Substitutions in a nanobody designed against YjhB

The target is the ADP-ribose pyrophosphatase YjhB, a NUDIX family protein from Rhizobiaceae.

Target sequence: MTASPPPALASSAIVVRNGRYLLVRRSKPPSADMFAFPGGRAEPGETPAETAVRELFEETGITGSVPVLFATYDLPVDTADGAGGRHFFLSVFRVEADIDAEAVAGDDAASLGWYTAAEIADLPAPPSVRDCIARLEAMRE

Starting nanobody (both chains are numbered sequentially): DVQLVESGGGLVQPGGSLRLSCAASESIAGIYVLAWYRQGPGEQRELVAVIFLGGTTKYADSVKGRFTISRDNAKNMVYLLMSNLRPEDTAVYYCNRGISAPWGQGTQVTVSS

Computed backbone of the complex, before any changes:
Amino acid sequence: MTASPPPALASSAIVVRNGRYLLVRRSKPPSADMFAFPGGRAEPGETPAETAVRELFEETGITGSVPVLFATYDLPVDTADGAGGRHFFLSVFRVEADIDAEAVAGDDAASLGWYTAAEIADLPAPPSVRDCIARLEAMRE
Amino acid sequence: DVQLVESGGGLVQPGGSLRLSCAASESIAGIYVLAWYRQGPGEQRELVAVIFLGGTTKYADSVKGRFTISRDNAKNMVYLLMSNLRPEDTAVYYCNRGISAPWGQGTQVTVSS
Repeated sequence: MTASPPPALASSAIVVRNGRYLLVRRSKPPSADMFAFPGGRAEPGETPAETAVRELFEETGITGSVPVLFATYDLPVDTADGAGGRHFFLSVFRVEADIDAEAVAGDDAASLGWYTAAEIADLPAPPSVRDCIARLEAMRE
Repeated sequence: DVQLVESGGGLVQPGGSLRLSCAASESIAGIYVLAWYRQGPGEQRELVAVIFLGGTTKYADSVKGRFTISRDNAKNMVYLLMSNLRPEDTAVYYCNRGISAPWGQGTQVTVSS
């Protein structure tokens, strides 16, 4: 008897600069043209925080620090987050970066940009990203 | 603020080796990203190598296979082992944690016959 495979572990990083969130536009299926926080799968032996900071660097060139867990999402194979039919457990971190850091899109991103919450409302983005943005905006009074 | 002080630079012949050291004033055990940069004459500062808290390393294409970054959290040290050095590696080398941290004085590496 074989058990269902455990979820693949993934992390993403929320970076905020001047009231704007860093998003990457995905270039490849299944999430092509979706806007998401920088992120990806854990490497063997990585903690979720380490994954978030590493993926931020790999996808944007930004060296981040002080990752603080913000949210987690259990994304079964049928989720609208575009997980490609794979069960993921996603950990989302707030990550600090230099205010002047220049982000350069990595191999897996078509482009990247800094967006306000209002702009993100008009972008195709996964439910987890919309949830994080809504929660973060509610914390700002 | 964590202070990072570079040392170990010097004059070396092409093909030679050199080990740079970066001493931190406080514990680096909780620092997720530590990196070496360099700036050649008249050039912009460029990333050379990065080491993440989990041990993953990444390198600029120009140094891949020749340079090795490492960290010793117990000694609060970051190292850059440079081998098969070329004249193009001549630069001031800096160690930095990446986020709004001030740059140190760096350590000069000169590769010349």

All structures here, and all gains or losses in binding, are computed rather than measured.

The first variant puts arginine in place of the nanobody's Tyr32 (CDR1) and aspartate in place of Thr56 (CDR2), and it is predicted to bind more weakly. Neither it nor the starting design docks convincingly, so no contacts explain the difference. The starting design remains the parent, the best so far.

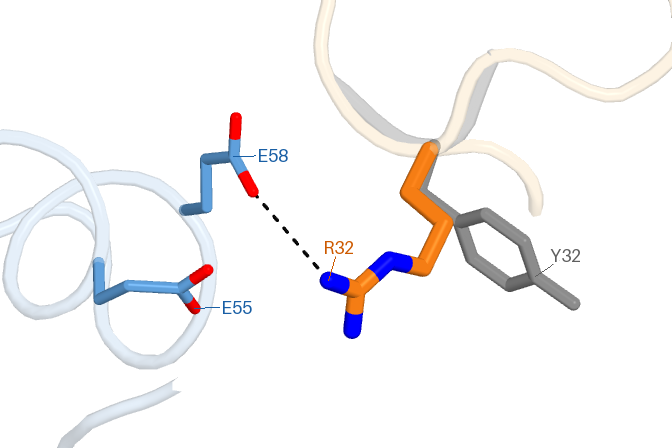
Arginine (orange) in place of Tyr32 (gray) near target Glu55 and Glu58 (blue), with the old binder laid onto the new pose. Only one of the repeated predictions is pictured each time, with dashes for its possible hydrogen bonds; the text goes by what most predictions agree on, which may be fewer bonds.

Lysine in place of Leu53, in CDR2, is predicted to boost binding. A credible binding mode now emerges, with the lysine lying against the target's helical Glu50 and forming a salt bridge to it. Leucine cannot pair with a carboxylate, so the added charge plausibly helps anchor the loop. This variant becomes the parent.

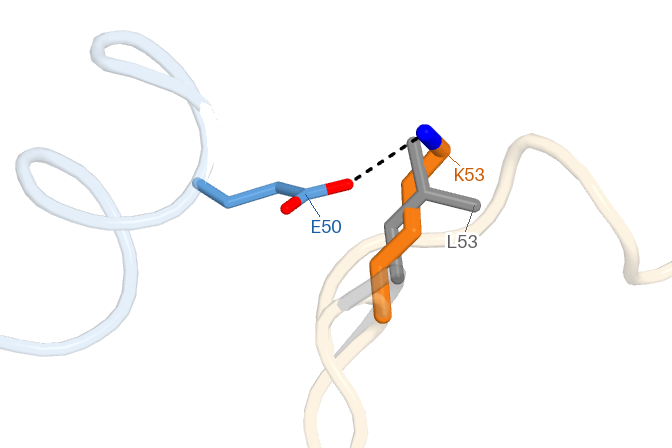
Lysine in place of Leu53, with target Glu50.

With histidine in place of Phe52, also in CDR2, the nanobody is predicted to bind far more weakly. The parent's phenylalanine rests against target Arg54 and Phe57, whereas the variant has no reliable placement. A smaller, more polar ring is probably a poor substitute on that surface, and Phe52 stays.

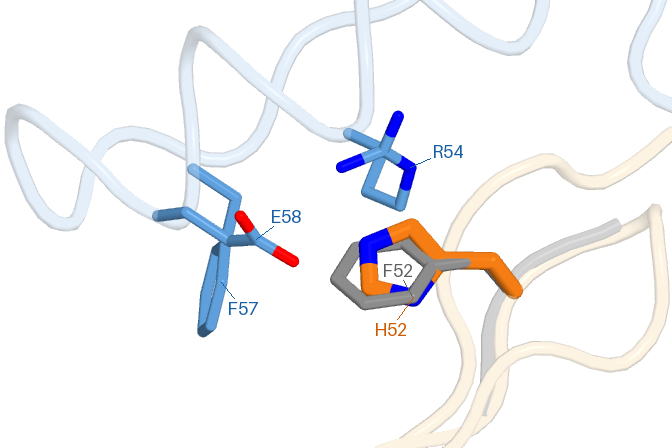
Histidine in place of Phe52, laid onto the parent's pose, with target Arg54, Phe57 and Glu58.

Arginine in place of Lys58, in CDR2, gives a variant predicted to bind more tightly. Lysine forms a salt bridge with the target's Glu58. Arginine keeps it, packs against that glutamate and also pairs with target Glu43. Its broad guanidinium group suits bridging carboxylates, which apparently outweighs the nearby positive charge of target Arg54. Arg58 is carried forward.

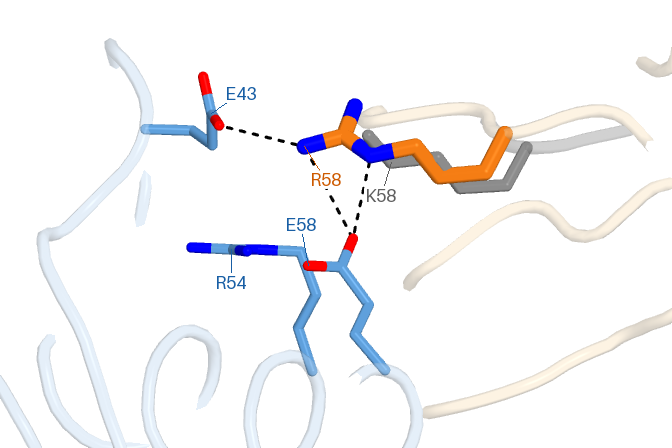
Arginine in place of Lys58, with target Glu43, Arg54 and Glu58.

In CDR3, phenylalanine in place of Ser100 is predicted to diminish binding sharply. Serine both touches and hydrogen-bonds to Asp98 in a target loop, while phenylalanine keeps only the packing. Losing the bond without gaining another partner may be the cost in this setting. The parent is unchanged.

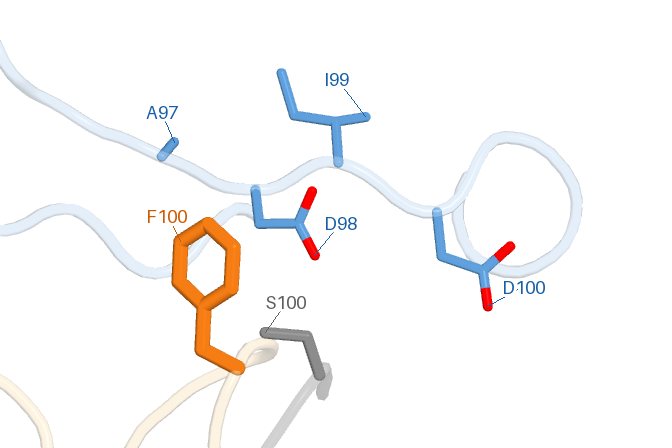
Phenylalanine in place of Ser100, with target Ala97, Asp98, Ile99 and Asp100.

Combining isoleucine in place of Phe52 with asparagine in place of Arg58 is predicted to weaken binding greatly. The variant no longer settles on the target. It gives up both the ring that meets target Arg54 and Phe57 and the charge that pairs with Glu43 and Glu58. Either loss could be responsible, and neither substitution is kept.

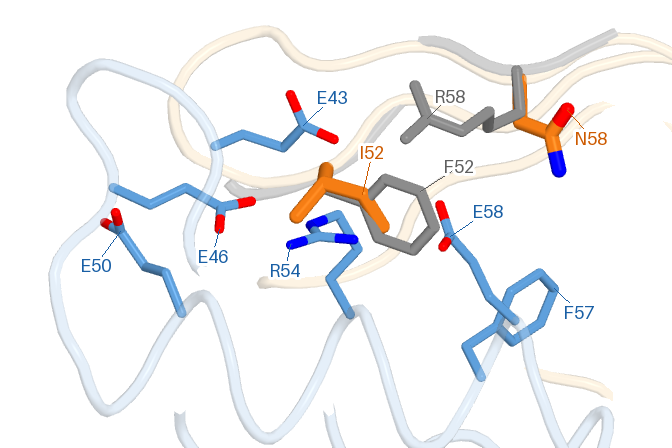
Isoleucine in place of Phe52 and asparagine in place of Arg58, laid onto the parent's pose, with target residues including Glu43, Arg54, Phe57 and Glu58.

A CDR3 variant with lysine in place of Ile99 and phenylalanine in place of Ser100 is predicted to bind more tightly. Ile99 only grazes target Gly61, Thr63 and Asp98, and lysine merely brushes Val104. The phenylalanine, however, now lies along target Asp98, Asp100, Ala101 and Glu102, and the nanobody's Arg97 gains a backbone hydrogen bond to target Thr63.

Phenylalanine alone fares badly in the same parent, so the lysine makes the difference here, perhaps by letting CDR3 sit differently. Both substitutions go into the new parent.

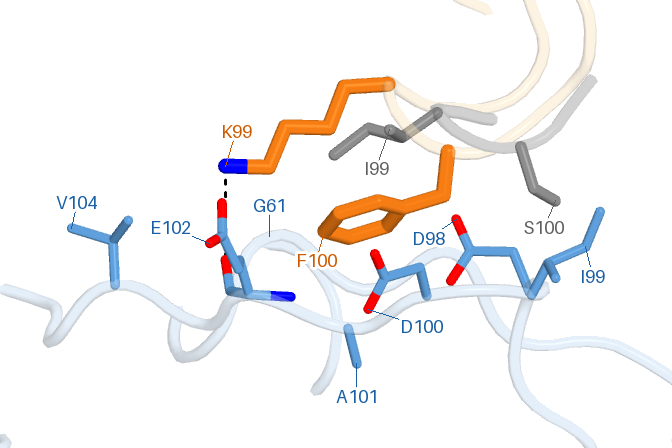
Lysine in place of Ile99 and phenylalanine in place of Ser100, with target residues including Asp98, Asp100, Ala101, Glu102 and Val104.

Asparagine in place of Lys99, together with leucine in place of Phe100, is predicted to boost binding. Asn99 has no lasting contact with the target, and leucine trades the ring's spread along the acidic loop for packing on target Thr63 and Asp98. Elsewhere, the nanobody's Gly98 gains a backbone hydrogen bond to Thr63, while its Phe52 and Thr56 pick up target Glu58 and Glu43, respectively. The benefit may come from better seating overall, though it cannot be assigned to either substitution. This is the new parent.

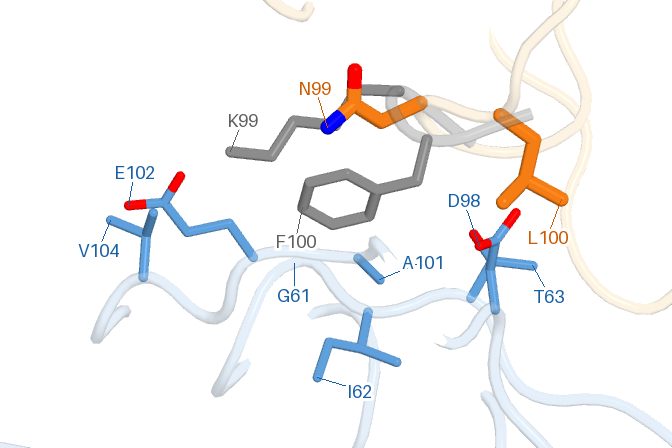
Asparagine in place of Lys99 and leucine in place of Phe100, with target residues including Thr63 and Asp98.

Binding is predicted to be much weaker with asparagine in place of Val33 (CDR1) and phenylalanine in place of Leu100. Valine and leucine both pack on target Thr63. Their replacements lose it, keeping only target Phe57 and Asp98, respectively, and the nanobody shifts position. This suggests that packing around Thr63 matters, although the two effects cannot be separated. The parent stands.

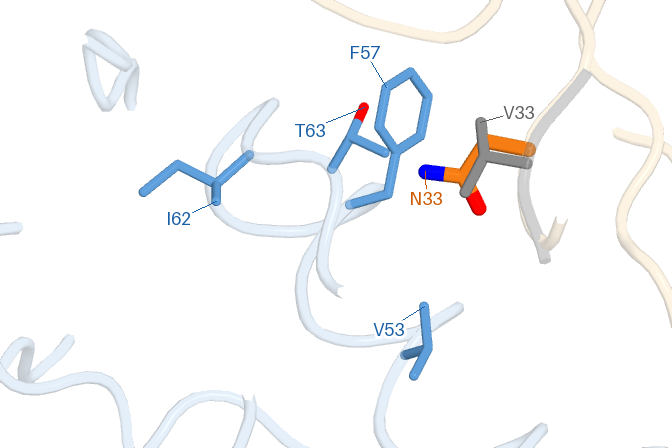
Asparagine in place of Val33, with target Val53, Phe57, Ile62 and Thr63.

The variant with alanine in place of Val33 and glutamine in place of Arg97 (CDR3) is predicted to bind far more weakly. Alanine loses target Phe57 and hardly reaches Thr63. Glutamine preserves the hydrogen bond to Thr63, as a backbone interaction allows. The nanobody's Phe52, Lys53 and Thr56 also lose their packing on target Glu58, Glu50 and Glu43. A gap left by alanine could loosen the fit, but removing arginine's charge may contribute too, and both are dropped.

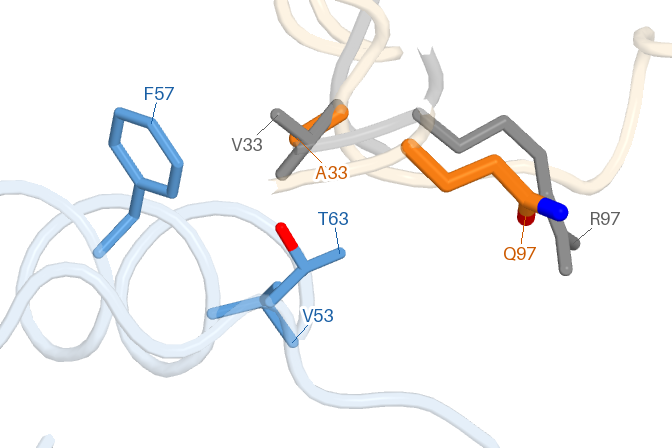
Alanine in place of Val33 and glutamine in place of Arg97, with target Val53, Phe57 and Thr63.

Tyrosine in place of Val33, paired with isoleucine in place of Val50 (CDR2), is predicted to diminish binding severely. Both valines sit against target Phe57 in the parent, and the variant finds no dependable pose. Enlarging both may overfill a snug site, so the valines remain.

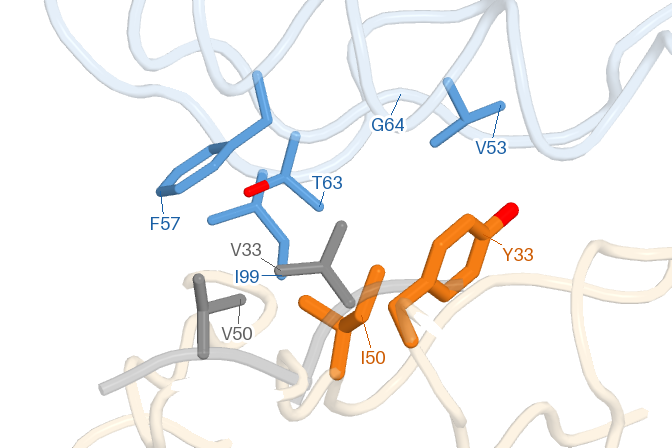
Tyrosine in place of Val33 and isoleucine in place of Val50, with target residues including Val53, Phe57 and Thr63.

With tyrosine in place of Gly54, in CDR2, the prediction is for much weaker binding. Glycine just skims target Glu46 and Glu50, and with tyrosine the docking becomes uncertain. There may be no room for a ring, or the turn may need backbone angles that glycine adopts most easily. Gly54 is retained.

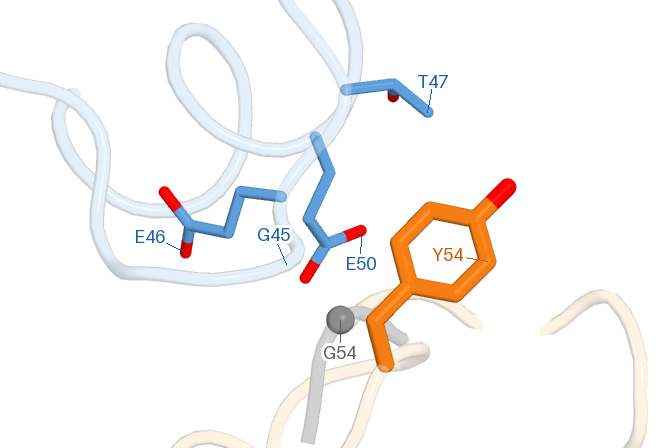
Tyrosine in place of Gly54, with target Gly45, Glu46, Thr47 and Glu50.

Tyrosine in place of Arg58 is predicted to reduce binding greatly. The variant has no convincing placement, and a neutral ring cannot reproduce the salt bridges to target Glu43 and Glu58. As a lone substitution, it is more direct evidence that this position wants positive charge. The parent keeps its arginine.

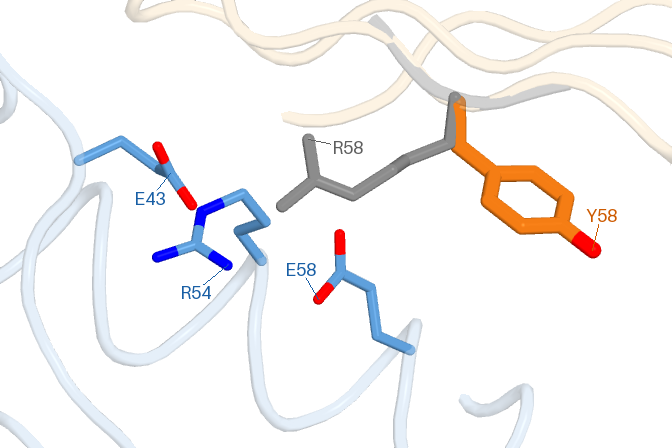
Tyrosine in place of Arg58, laid onto the parent's pose, with target Glu43, Arg54 and Glu58.

A nanobody with valine in place of Tyr32 and alanine in place of Gly54 is predicted to bind much more weakly. Tyrosine spans target Glu50, Val53 and Pro67, but valine reaches only Val53. Alanine does press on target Glu46, yet the nanobody's Val33 loses target Thr63 and its Thr56 loses Arg54. Lost aromatic surface, a disturbed turn or both could explain this, and neither substitution is adopted.

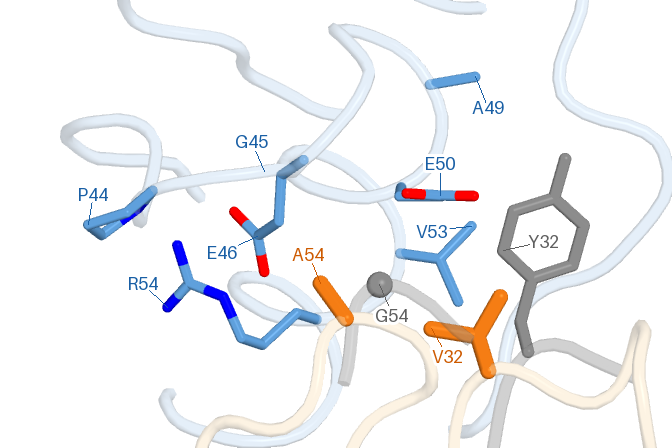
Valine in place of Tyr32 and alanine in place of Gly54, with target residues including Glu46, Glu50 and Val53.

Threonine in place of Leu100 leaves predicted binding about the same. It makes only glancing contact with target Thr63 and Asp98, where leucine packs against both. Close packing from this position therefore seems dispensable, which points more toward Val33 in the earlier loss around Thr63. With no clear gain, Leu100 stays.

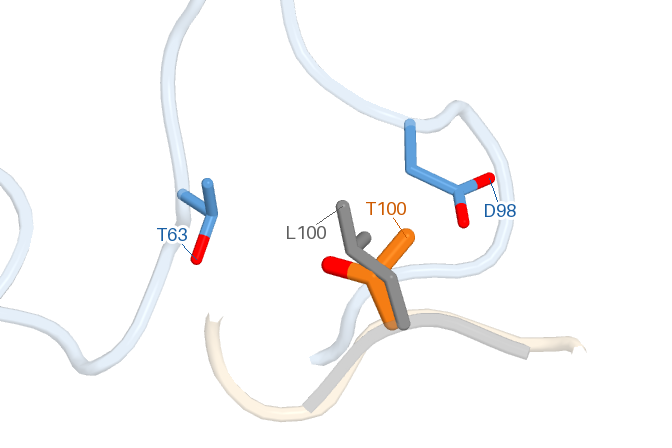
Threonine in place of Leu100, with target Thr63 and Asp98.

Phenylalanine in place of Tyr32 plus proline in place of Arg58 is predicted to diminish binding drastically, leaving no trustworthy pose. Position 32 keeps the ring that meets target Glu50, Val53 and Pro67, losing only a hydroxyl. Proline removes the salt bridges to Glu43 and Glu58 and constrains the backbone. It is the likelier cause, though the pair cannot prove that, and the parent is unchanged.

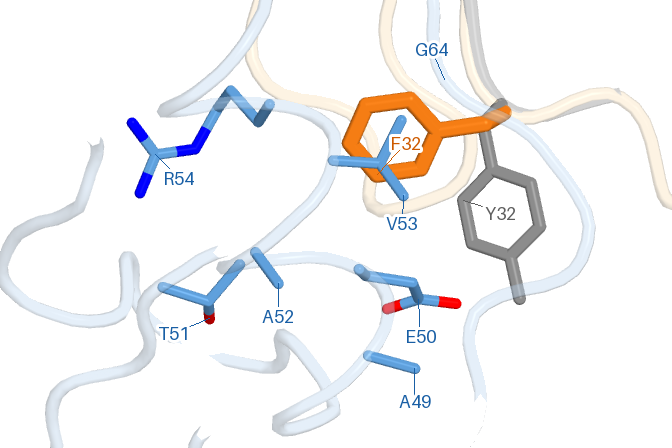
Phenylalanine in place of Tyr32, laid onto the parent's pose, with target residues including Glu50, Val53 and Arg54.

The best design overall has lysine in place of Leu53, arginine in place of Lys58, asparagine in place of Ile99 and leucine in place of Ser100. It has a confidently modelled interface and is predicted to bind far more tightly than the starting nanobody.

Its sequence: DVQLVESGGGLVQPGGSLRLSCAASESIAGIYVLAWYRQGPGEQRELVAVIFKGGTTRYADSVKGRFTISRDNAKNMVYLLMSNLRPEDTAVYYCNRGNLAPWGQGTQVTVSS

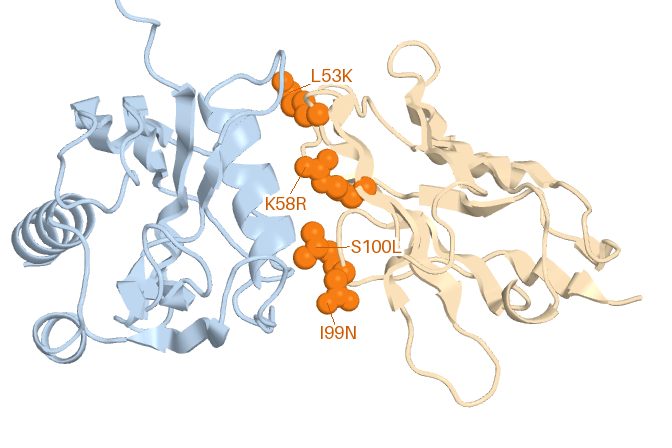
The final complex, with the target pale blue, the nanobody pale orange and side chains that differ from the start as orange spheres.

For this target, the predictions favor positive charges in CDR2 beside a closely fitted hydrophobic patch. Lys53 pairs with target Glu50, and Arg58 with target Glu43 and Glu58. Target Phe57 is covered by the nanobody's Val33, Val50, Phe52 and framework Leu47, while Tyr32 lies across target Glu50, Val53 and Pro67 and Thr56 rests on target Glu43 and Arg54. CDR3 holds target Thr63 through backbone hydrogen bonds at positions 97 and 98. Position 100 accepts leucine or threonine, whereas phenylalanine there depends on its surroundings.

The predictions argue against removing the charge at binder position 58, replacing the phenyl ring at 52 or putting bulk at Gly54. They also favor keeping Tyr32 and Val33, with less certainty, since those are only ever changed alongside another substitution.